Designing a nanobody against an HxlR-type helix-turn-helix protein

The target is an HTH hxlR-type domain-containing protein from Bacteroidota: MKDISHRSTCPVSFSLDFFGDKWTLLIVRDMILKGYTTFGDFQQSDEGIATNILTDRLKMLEKYGFVIKYPLAGKARTGYCLTEKGISLIPVVIELAIWGSDSECTEGTLNVAPKIEKGKDAYIQQLKKELTATLEAKKLLIAK

The starting nanobody, numbered sequentially along its chain, is: EVQLVESGGGLVQAGGSLRLSCVASGIDDKLGALAWYRQPPGNERDWVATIAEEEDVPADSVKGRFTVSRDNAKNTLYLQMNSLEPEDTATYYCWDLEQDIWGQGTLVTVSS

Predicted complex (target, then binder):
Amino acid sequence: MKDISHRSTCPVSFSLDFFGDKWTLLIVRDMILKGYTTFGDFQQSDEGIATNILTDRLKMLEKYGFVIKYPLAGKARTGYCLTEKGISLIPVVIELAIWGSDSECTEGTLNVAPKIEKGKDAYIQQLKKELTATLEAKKLLIAK
Amino acid sequence: EVQLVESGGGLVQAGGSLRLSCVASGIDDKLGALAWYRQPPGNERDWVATIAEEEDVPADSVKGRFTVSRDNAKNTLYLQMNSLEPEDTATYYCWDLEQDIWGQGTLVTVSS
């Protein structure tokens, strides 16, 4: 995996150096909105990510501190969990979902509109609270 | 293999209380990090609360009304639900974050 280099000092360009492909934010979406944790979980997403692409994107997310790996108890599998840095991407994913839902795209099984009717900021804060609790619990498991 | 079984659901009037149980069976001798989720009829699953060791973190919608506790001698996680509202009607699931497994769920119906 190559180190990410930056093309300019623009913050949008900087962000796209991590998330400017078709797959990386969908993996993050799955962790935020679907509770997915394992490689097998991510493979079952509707968009059909290829194994080699998924492997590469998870390695990048771990290398740059967006996720951590943890062992699943009593299993040979590993799980992935968003860090505080990864959790900070919640607003980005939600804004993409809002824009997509307002456009001509067909609604999928993941519909955020009912959640946002009570307020976007409240929904984002609730997601942050949930995922922060998950992260803290996972850290305790790793420390043992 | 570890299994989770929820129980204690039922029909209750608004303002009432109910206690749900999640019993873990299998090899491990104590509960780790667990969470309660709920799925309202025709809707997506919502987070209710997470507990690891002694500290619980409830969702804002249930804070002050729902309390999570556990009894390690019985390998059981509890969800005490007070001041129930019709919006609390859902199937309630427990999730073991260590094993990444879910229970089958228990239905709670809150009538007005």

All structures and binding effects here are computed, not measured.

How does a binder with glutamate in place of Leu97 and isoleucine in place of Glu98 compare with the starting design? It is predicted to bind more weakly, so the start remains the template, the best design so far. In the binder's CDR3 loop, Leu97 packs against the target's Thr134 and Lys138, while Glu98 lies against target Leu141 and shares a backbone hydrogen bond with Ala73. The variant has no reliable pose, and either mutation could be responsible.

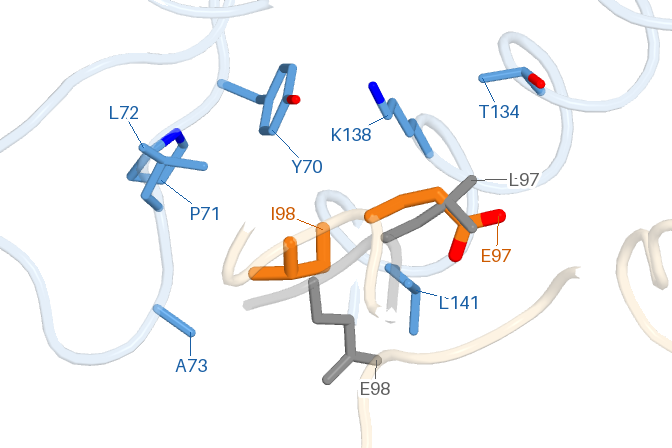
Glu97 and Ile98 near target Ala73, Thr134, Lys138 and Leu141, with old side chains gray, new ones orange and target residues blue. Here and below, any dashes link polar atoms that lie close in one sampled model; the text goes by what most predictions agree on, which may be fewer bonds.

Do serine in place of Thr50, arginine in place of Pro58 and valine in place of Ile101 improve, impair or maintain binding? They likely impair it severely. In CDR2, Thr50 rests on the target's Ala133 and Pro58 makes a backbone hydrogen bond to target Lys129; Ile101 in CDR3 only grazes target Lys75. Arginine might be repelled by Lys129, but with no dependable pose this step cannot single out a cause.

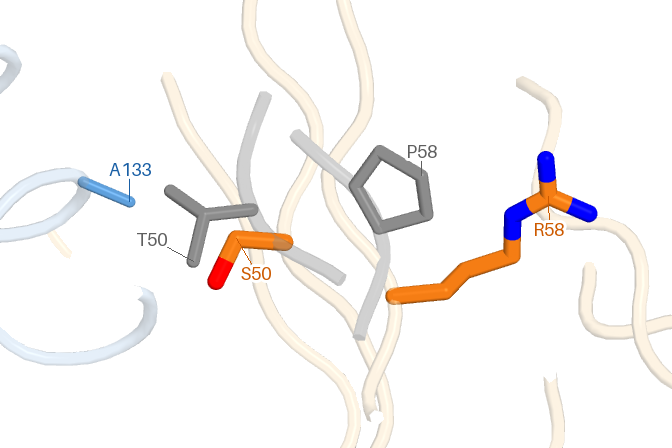
The Ser50 and Arg58 mutations, shown with target Ala133.

Should glutamine in place of Thr50 be a priority? No, predicted binding falls sharply, and the model cannot place the binder with confidence. The compact, branched threonine sits against Ala133 on a target helix, where a longer polar side chain probably lacks room.

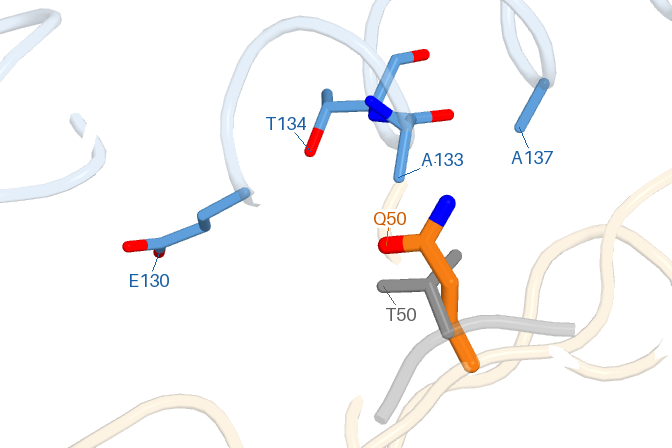
Gln50 overlaid on the template's pose, near target Glu130, Ala133, Thr134 and Ala137.

Does tryptophan in place of Leu97 weaken binding? Yes, greatly, according to the prediction. Leucine's packing on target Thr134 and Lys138 gives way to an uncertain pose, suggesting that the large, rigid indole is too bulky for this stretch of helix.

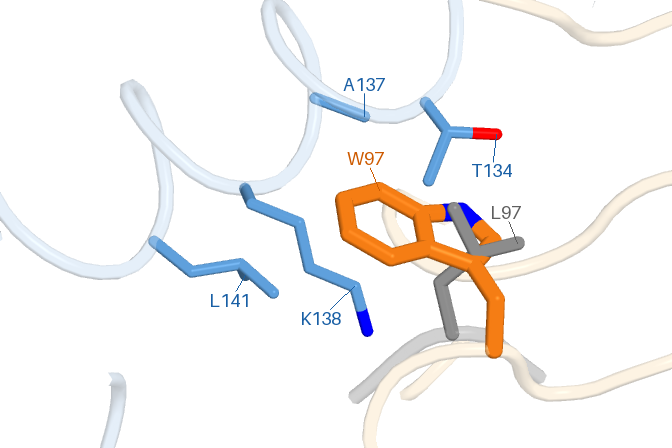
Trp97 overlaid on the template's pose, near target Thr134, Ala137, Lys138 and Leu141.

With glycine in place of Lys30 and serine in place of Thr50, does binding drop? Yes, it is expected to drop steeply, and no clear pose emerges. Removing Lys30 from CDR1 ought to ease repulsion from the target's Lys144, but glycine may also loosen the loop. Serine lacks a methyl group that may help Thr50 pack on target Ala133. Either cost could contribute.

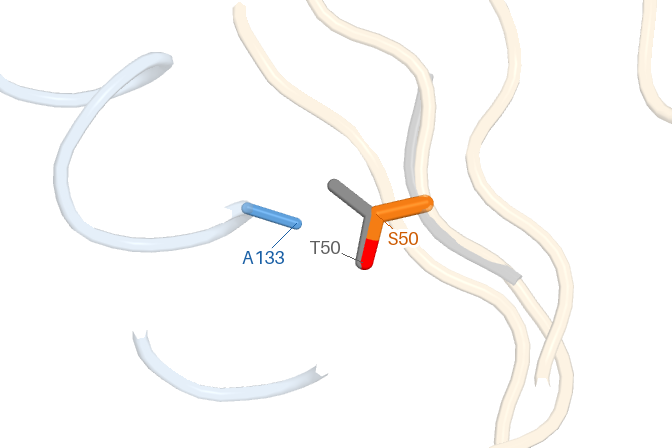
Ser50 beside target Ala133.

Would alanine in place of both Pro58 and Leu97, with methionine in place of Ile101, hurt the binder's hold? Yes, it is predicted to hurt badly, leaving the binder's position unresolved. Alanine offers less surface than leucine to target Thr134 and Lys138, and losing proline may relax the backbone that bonds to target Lys129. Ile101 has little contact to lose, though its share of the effect is unknown.

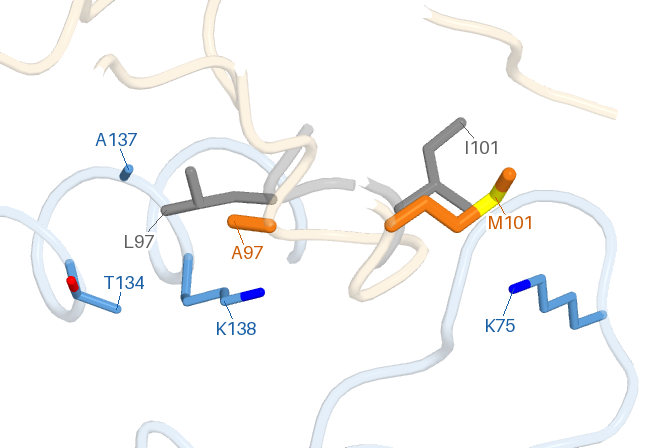
Ala97 and Met101 overlaid on the template's pose, near target Lys75, Thr134, Ala137 and Lys138.

How does a variant with tyrosine in place of Gln99 bind compared with the template? It is predicted to bind much more tightly and becomes the new template. This CDR3 glutamine packs on target Ala73 and makes a backbone hydrogen bond to Lys75. Tyrosine covers both Ala73 and Gly74, and the backbone bond shifts to target Arg77. A flat ring plausibly suits such small residues, which leave the backbone exposed. Elsewhere, the binder's Asp100 gains a salt bridge to Arg77 and its Asp60 a hydrogen bond to target Gln126, although its Trp47 slips off Gln126.

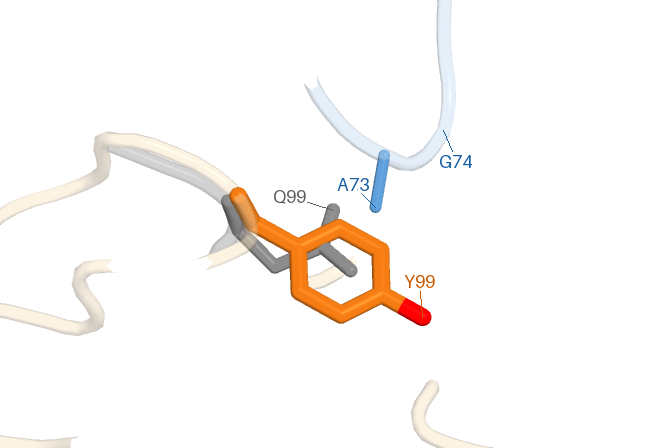
Tyr99 beside target Ala73 and Gly74.

What is the likely effect of proline in place of Ala59 and glutamate in place of Asp100? They likely impair binding heavily, and the pose becomes unreliable. The binder's Ala59 only brushes target Gln126 and Lys129, but proline could distort the backbone between its well-connected neighbors. Asp100 packs on target Thr37 and Leu72 and pairs with Arg77, close to the like-charged Asp41. Glutamate keeps the charge with a longer reach, and its own effect is not separated here.

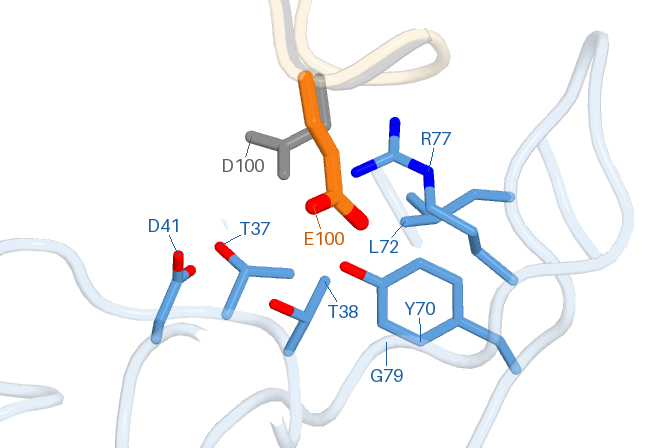
Glu100 overlaid on the template's pose, near target Thr37, Asp41, Leu72 and Arg77.

Is phenylalanine in place of Ala33 worth prioritizing? Not on this template, where computed binding falls a long way. The small CDR1 alanine packs on target Leu141. A ring could suit that nonpolar partner, but the variant finds no convincing pose, perhaps because this arrangement leaves too little space.

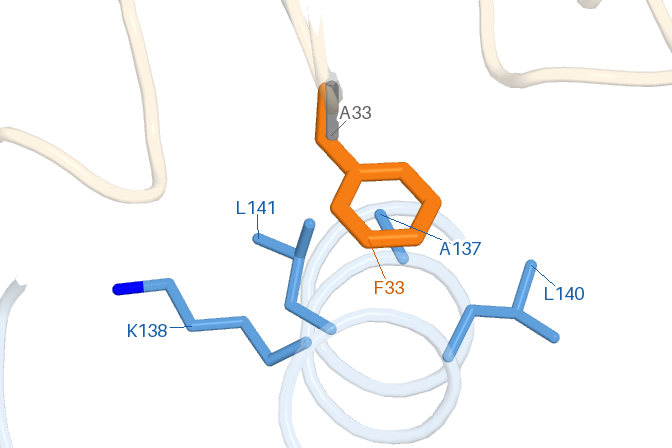
Phe33 overlaid on the template's pose, near target Ala137, Lys138, Leu140 and Leu141.

Do aspartate in place of Glu53 and tyrosine in place of Leu97 weaken binding? Yes, the model predicts a large loss and gives no trustworthy pose. Glu53 in CDR2 makes only glancing contact with target Leu140, whereas Leu97 is seated on target Thr134 and Lys138. The tryptophan result makes crowding by tyrosine a reasonable suspicion, without clearing the aspartate.

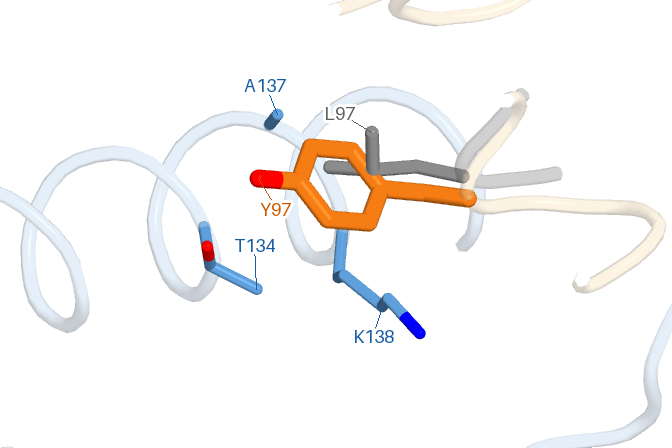
Tyr97 overlaid on the template's pose, near target Thr134, Ala137 and Lys138.

Does binding drop with tyrosine in place of Pro58? Yes, predicted binding drops. The backbone hydrogen bond to target Lys129 survives, but the ring adds no contact. The binder's Ala52 loses its packing on target Ala137, and its Asp100 loses the salt bridge to target Arg77, suggesting a small shift across the interface.

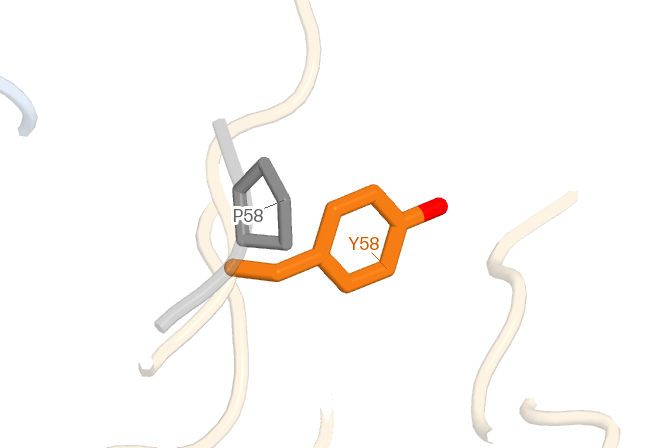
Tyr58, with no target residue close enough to draw.

Would valine in place of Ala33 and asparagine in place of Leu97 hurt binding? Yes, they are expected to hurt considerably, with no settled pose. Valine adds branching against target Leu141, while asparagine puts a polar amide where leucine packs on target Thr134 and Lys138. Neither is tested alone, so the cause stays open.

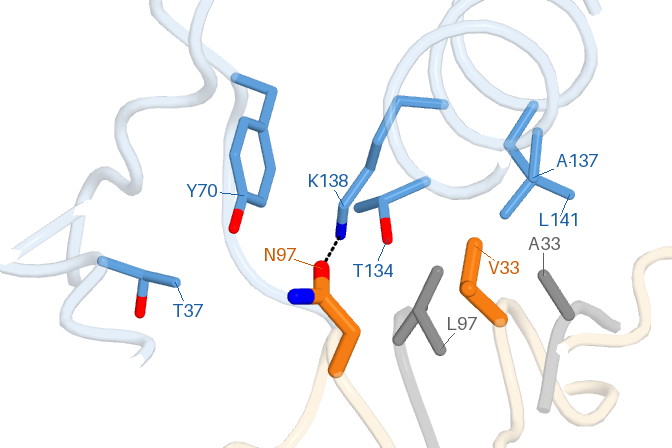
Val33 and Asn97 near target Thr134, Ala137, Lys138 and Leu141.

How does the binder fare with isoleucine in place of Ala52, tyrosine in place of Pro58 and glutamate in place of Asp100? It is predicted to bind more tightly, and all three mutations enter the template. In CDR2, Ile52 extends alanine's contact with target Ala137 to Ala133, while Tyr58 keeps the backbone bond to target Lys129. Glu100 trades the target's Arg77 for a salt bridge to Lys138, hydrogen-bonds to Thr37 and Tyr70, packs on both and on Leu72, and no longer sits close to Asp41.

There are costs: the binder's Leu97 stops packing on Lys138, its Glu98 loses the backbone bond to Ala73, and its Tyr99 leaves Gly74. Tyr58 and Glu100 each appeared in a weaker design earlier, so the gain belongs to the combination.

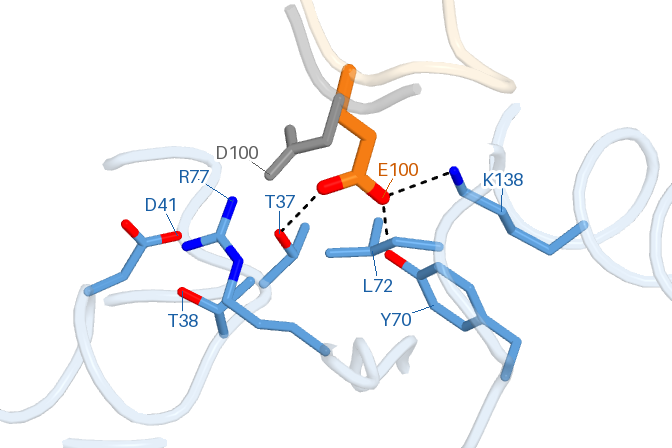
Glu100 among target Thr37, Tyr70, Leu72 and Lys138.

Do valine in place of Tyr99 and aspartate in place of Glu100 improve, impair or maintain binding? They likely impair it greatly. Val99 still touches target Ala73, but the binder's Glu98 no longer does. Asp100 retains the hydrogen bond to target Thr37 and packing on Leu72, yet misses Tyr70 and Lys138. The binder's Ala33 gains a contact with target Ala137, evidently too little to compensate. Both the shorter acid and the missing ring may matter.

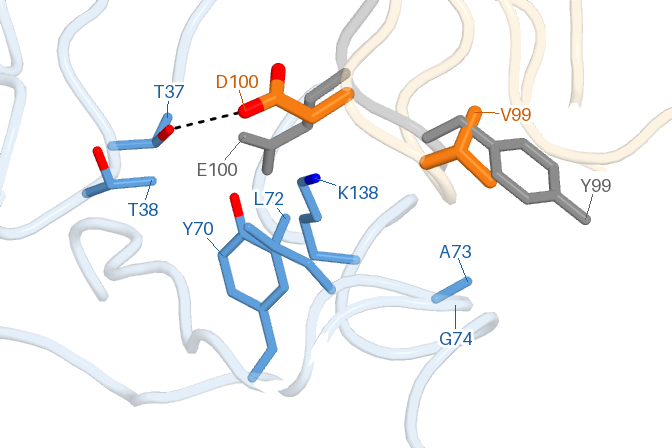
Val99 and Asp100 near target Thr37, Tyr70, Leu72, Ala73 and Lys138.

Should phenylalanine in place of Ala33, together with lysine in place of Glu55, be a priority? Yes, predicted binding rises, and this becomes the template. Ala33 now only skims target Ala137, whereas phenylalanine packs on Ala137, Leu140, Leu141 and Lys144, a largely nonpolar patch. Glu55 in CDR2 has no stable partner, but lysine forms a salt bridge with target Glu136. Since Phe33 alone fared badly on an earlier template, its fit probably depends on Lys55, the intervening mutations, or both.

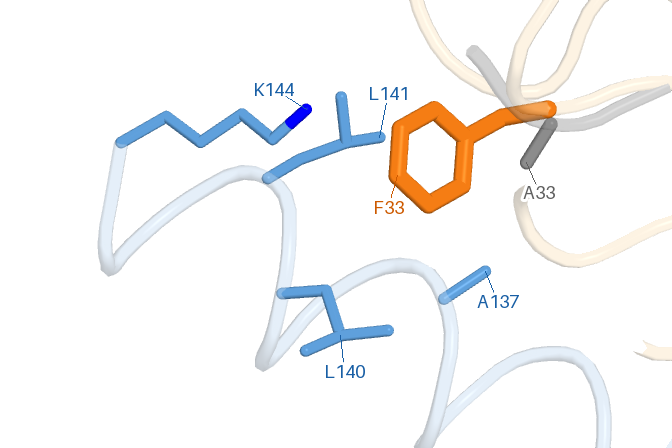
Phe33 beside target Ala137, Leu140, Leu141 and Lys144.

Does phenylalanine in place of Glu100 weaken binding? Yes, drastically in the prediction, and the pose is no longer well defined. The ring can supply neither glutamate's hydrogen bonds to target Thr37 and Tyr70 nor its salt bridge to Lys138, which likely explains the loss.

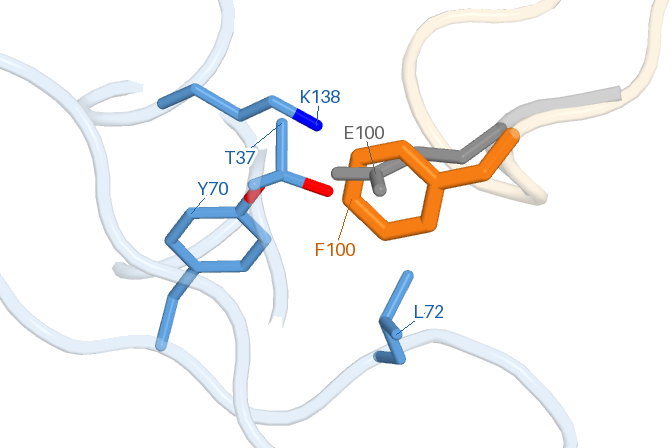
Phe100 overlaid on the template's pose, near target Thr37, Tyr70, Leu72 and Lys138.

With threonine in place of Leu97, does binding drop? No, predicted binding holds about steady, and the template keeps leucine. Threonine preserves the backbone hydrogen bond with target Lys138 and packs on that residue instead of Thr134, apparently an even exchange.

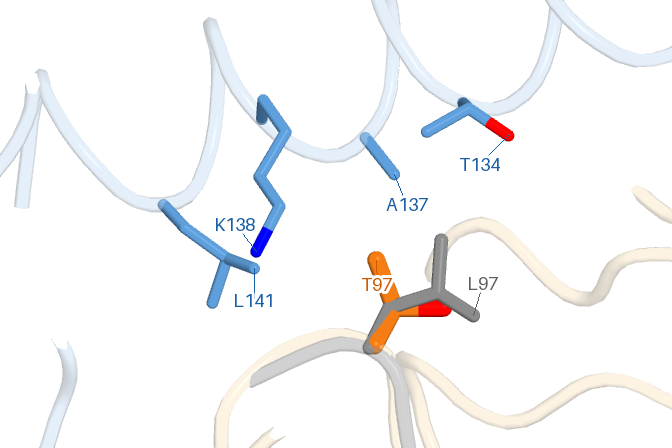
Thr97 near target Thr134, Ala137, Lys138 and Leu141.

The best design overall carries Phe33, Ile52, Lys55, Tyr58, Tyr99 and Glu100, has a confidently modelled interface, and is predicted to bind far better than the start: EVQLVESGGGLVQAGGSLRLSCVASGIDDKLGFLAWYRQPPGNERDWVATIIEEKDVYADSVKGRFTVSRDNAKNTLYLQMNSLEPEDTATYYCWDLEYEIWGQGTLVTVSS

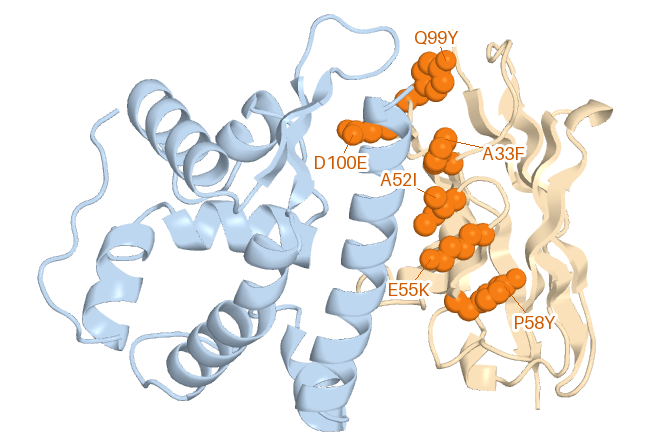
The final complex, with the target pale blue, the binder pale orange and the side chains that differ from the start as orange spheres.

The predictions favor a binder that lies along the target's helical face from Gln126 to Leu141 while CDR3 reaches Thr37, Tyr70 and the loop around Ala73. The clearest preferences are tyrosine at binder position 99, against Ala73, and a long acidic side chain at 100, linking Thr37, Tyr70 and Lys138. On the helix, they favor compact threonine at 50, isoleucine at 52 over Ala133 and Ala137, and, in that setting, phenylalanine at 33 on the leucine patch together with lysine at 55 opposite Glu136. Position 97 accepts leucine or threonine. The unchanged framework also carries the interface: binder Tyr37 and Trp47 meet target Glu130, while binder Asp46 and Asp60 pair with target Lys115 and Lys129.

The predictions argue against large rings at binder position 97, glutamine at 50 and trading the acid at 100 for a nonpolar ring. They also caution against adding Phe33 or Tyr58 in isolation, since each is favored only in combination with other mutations.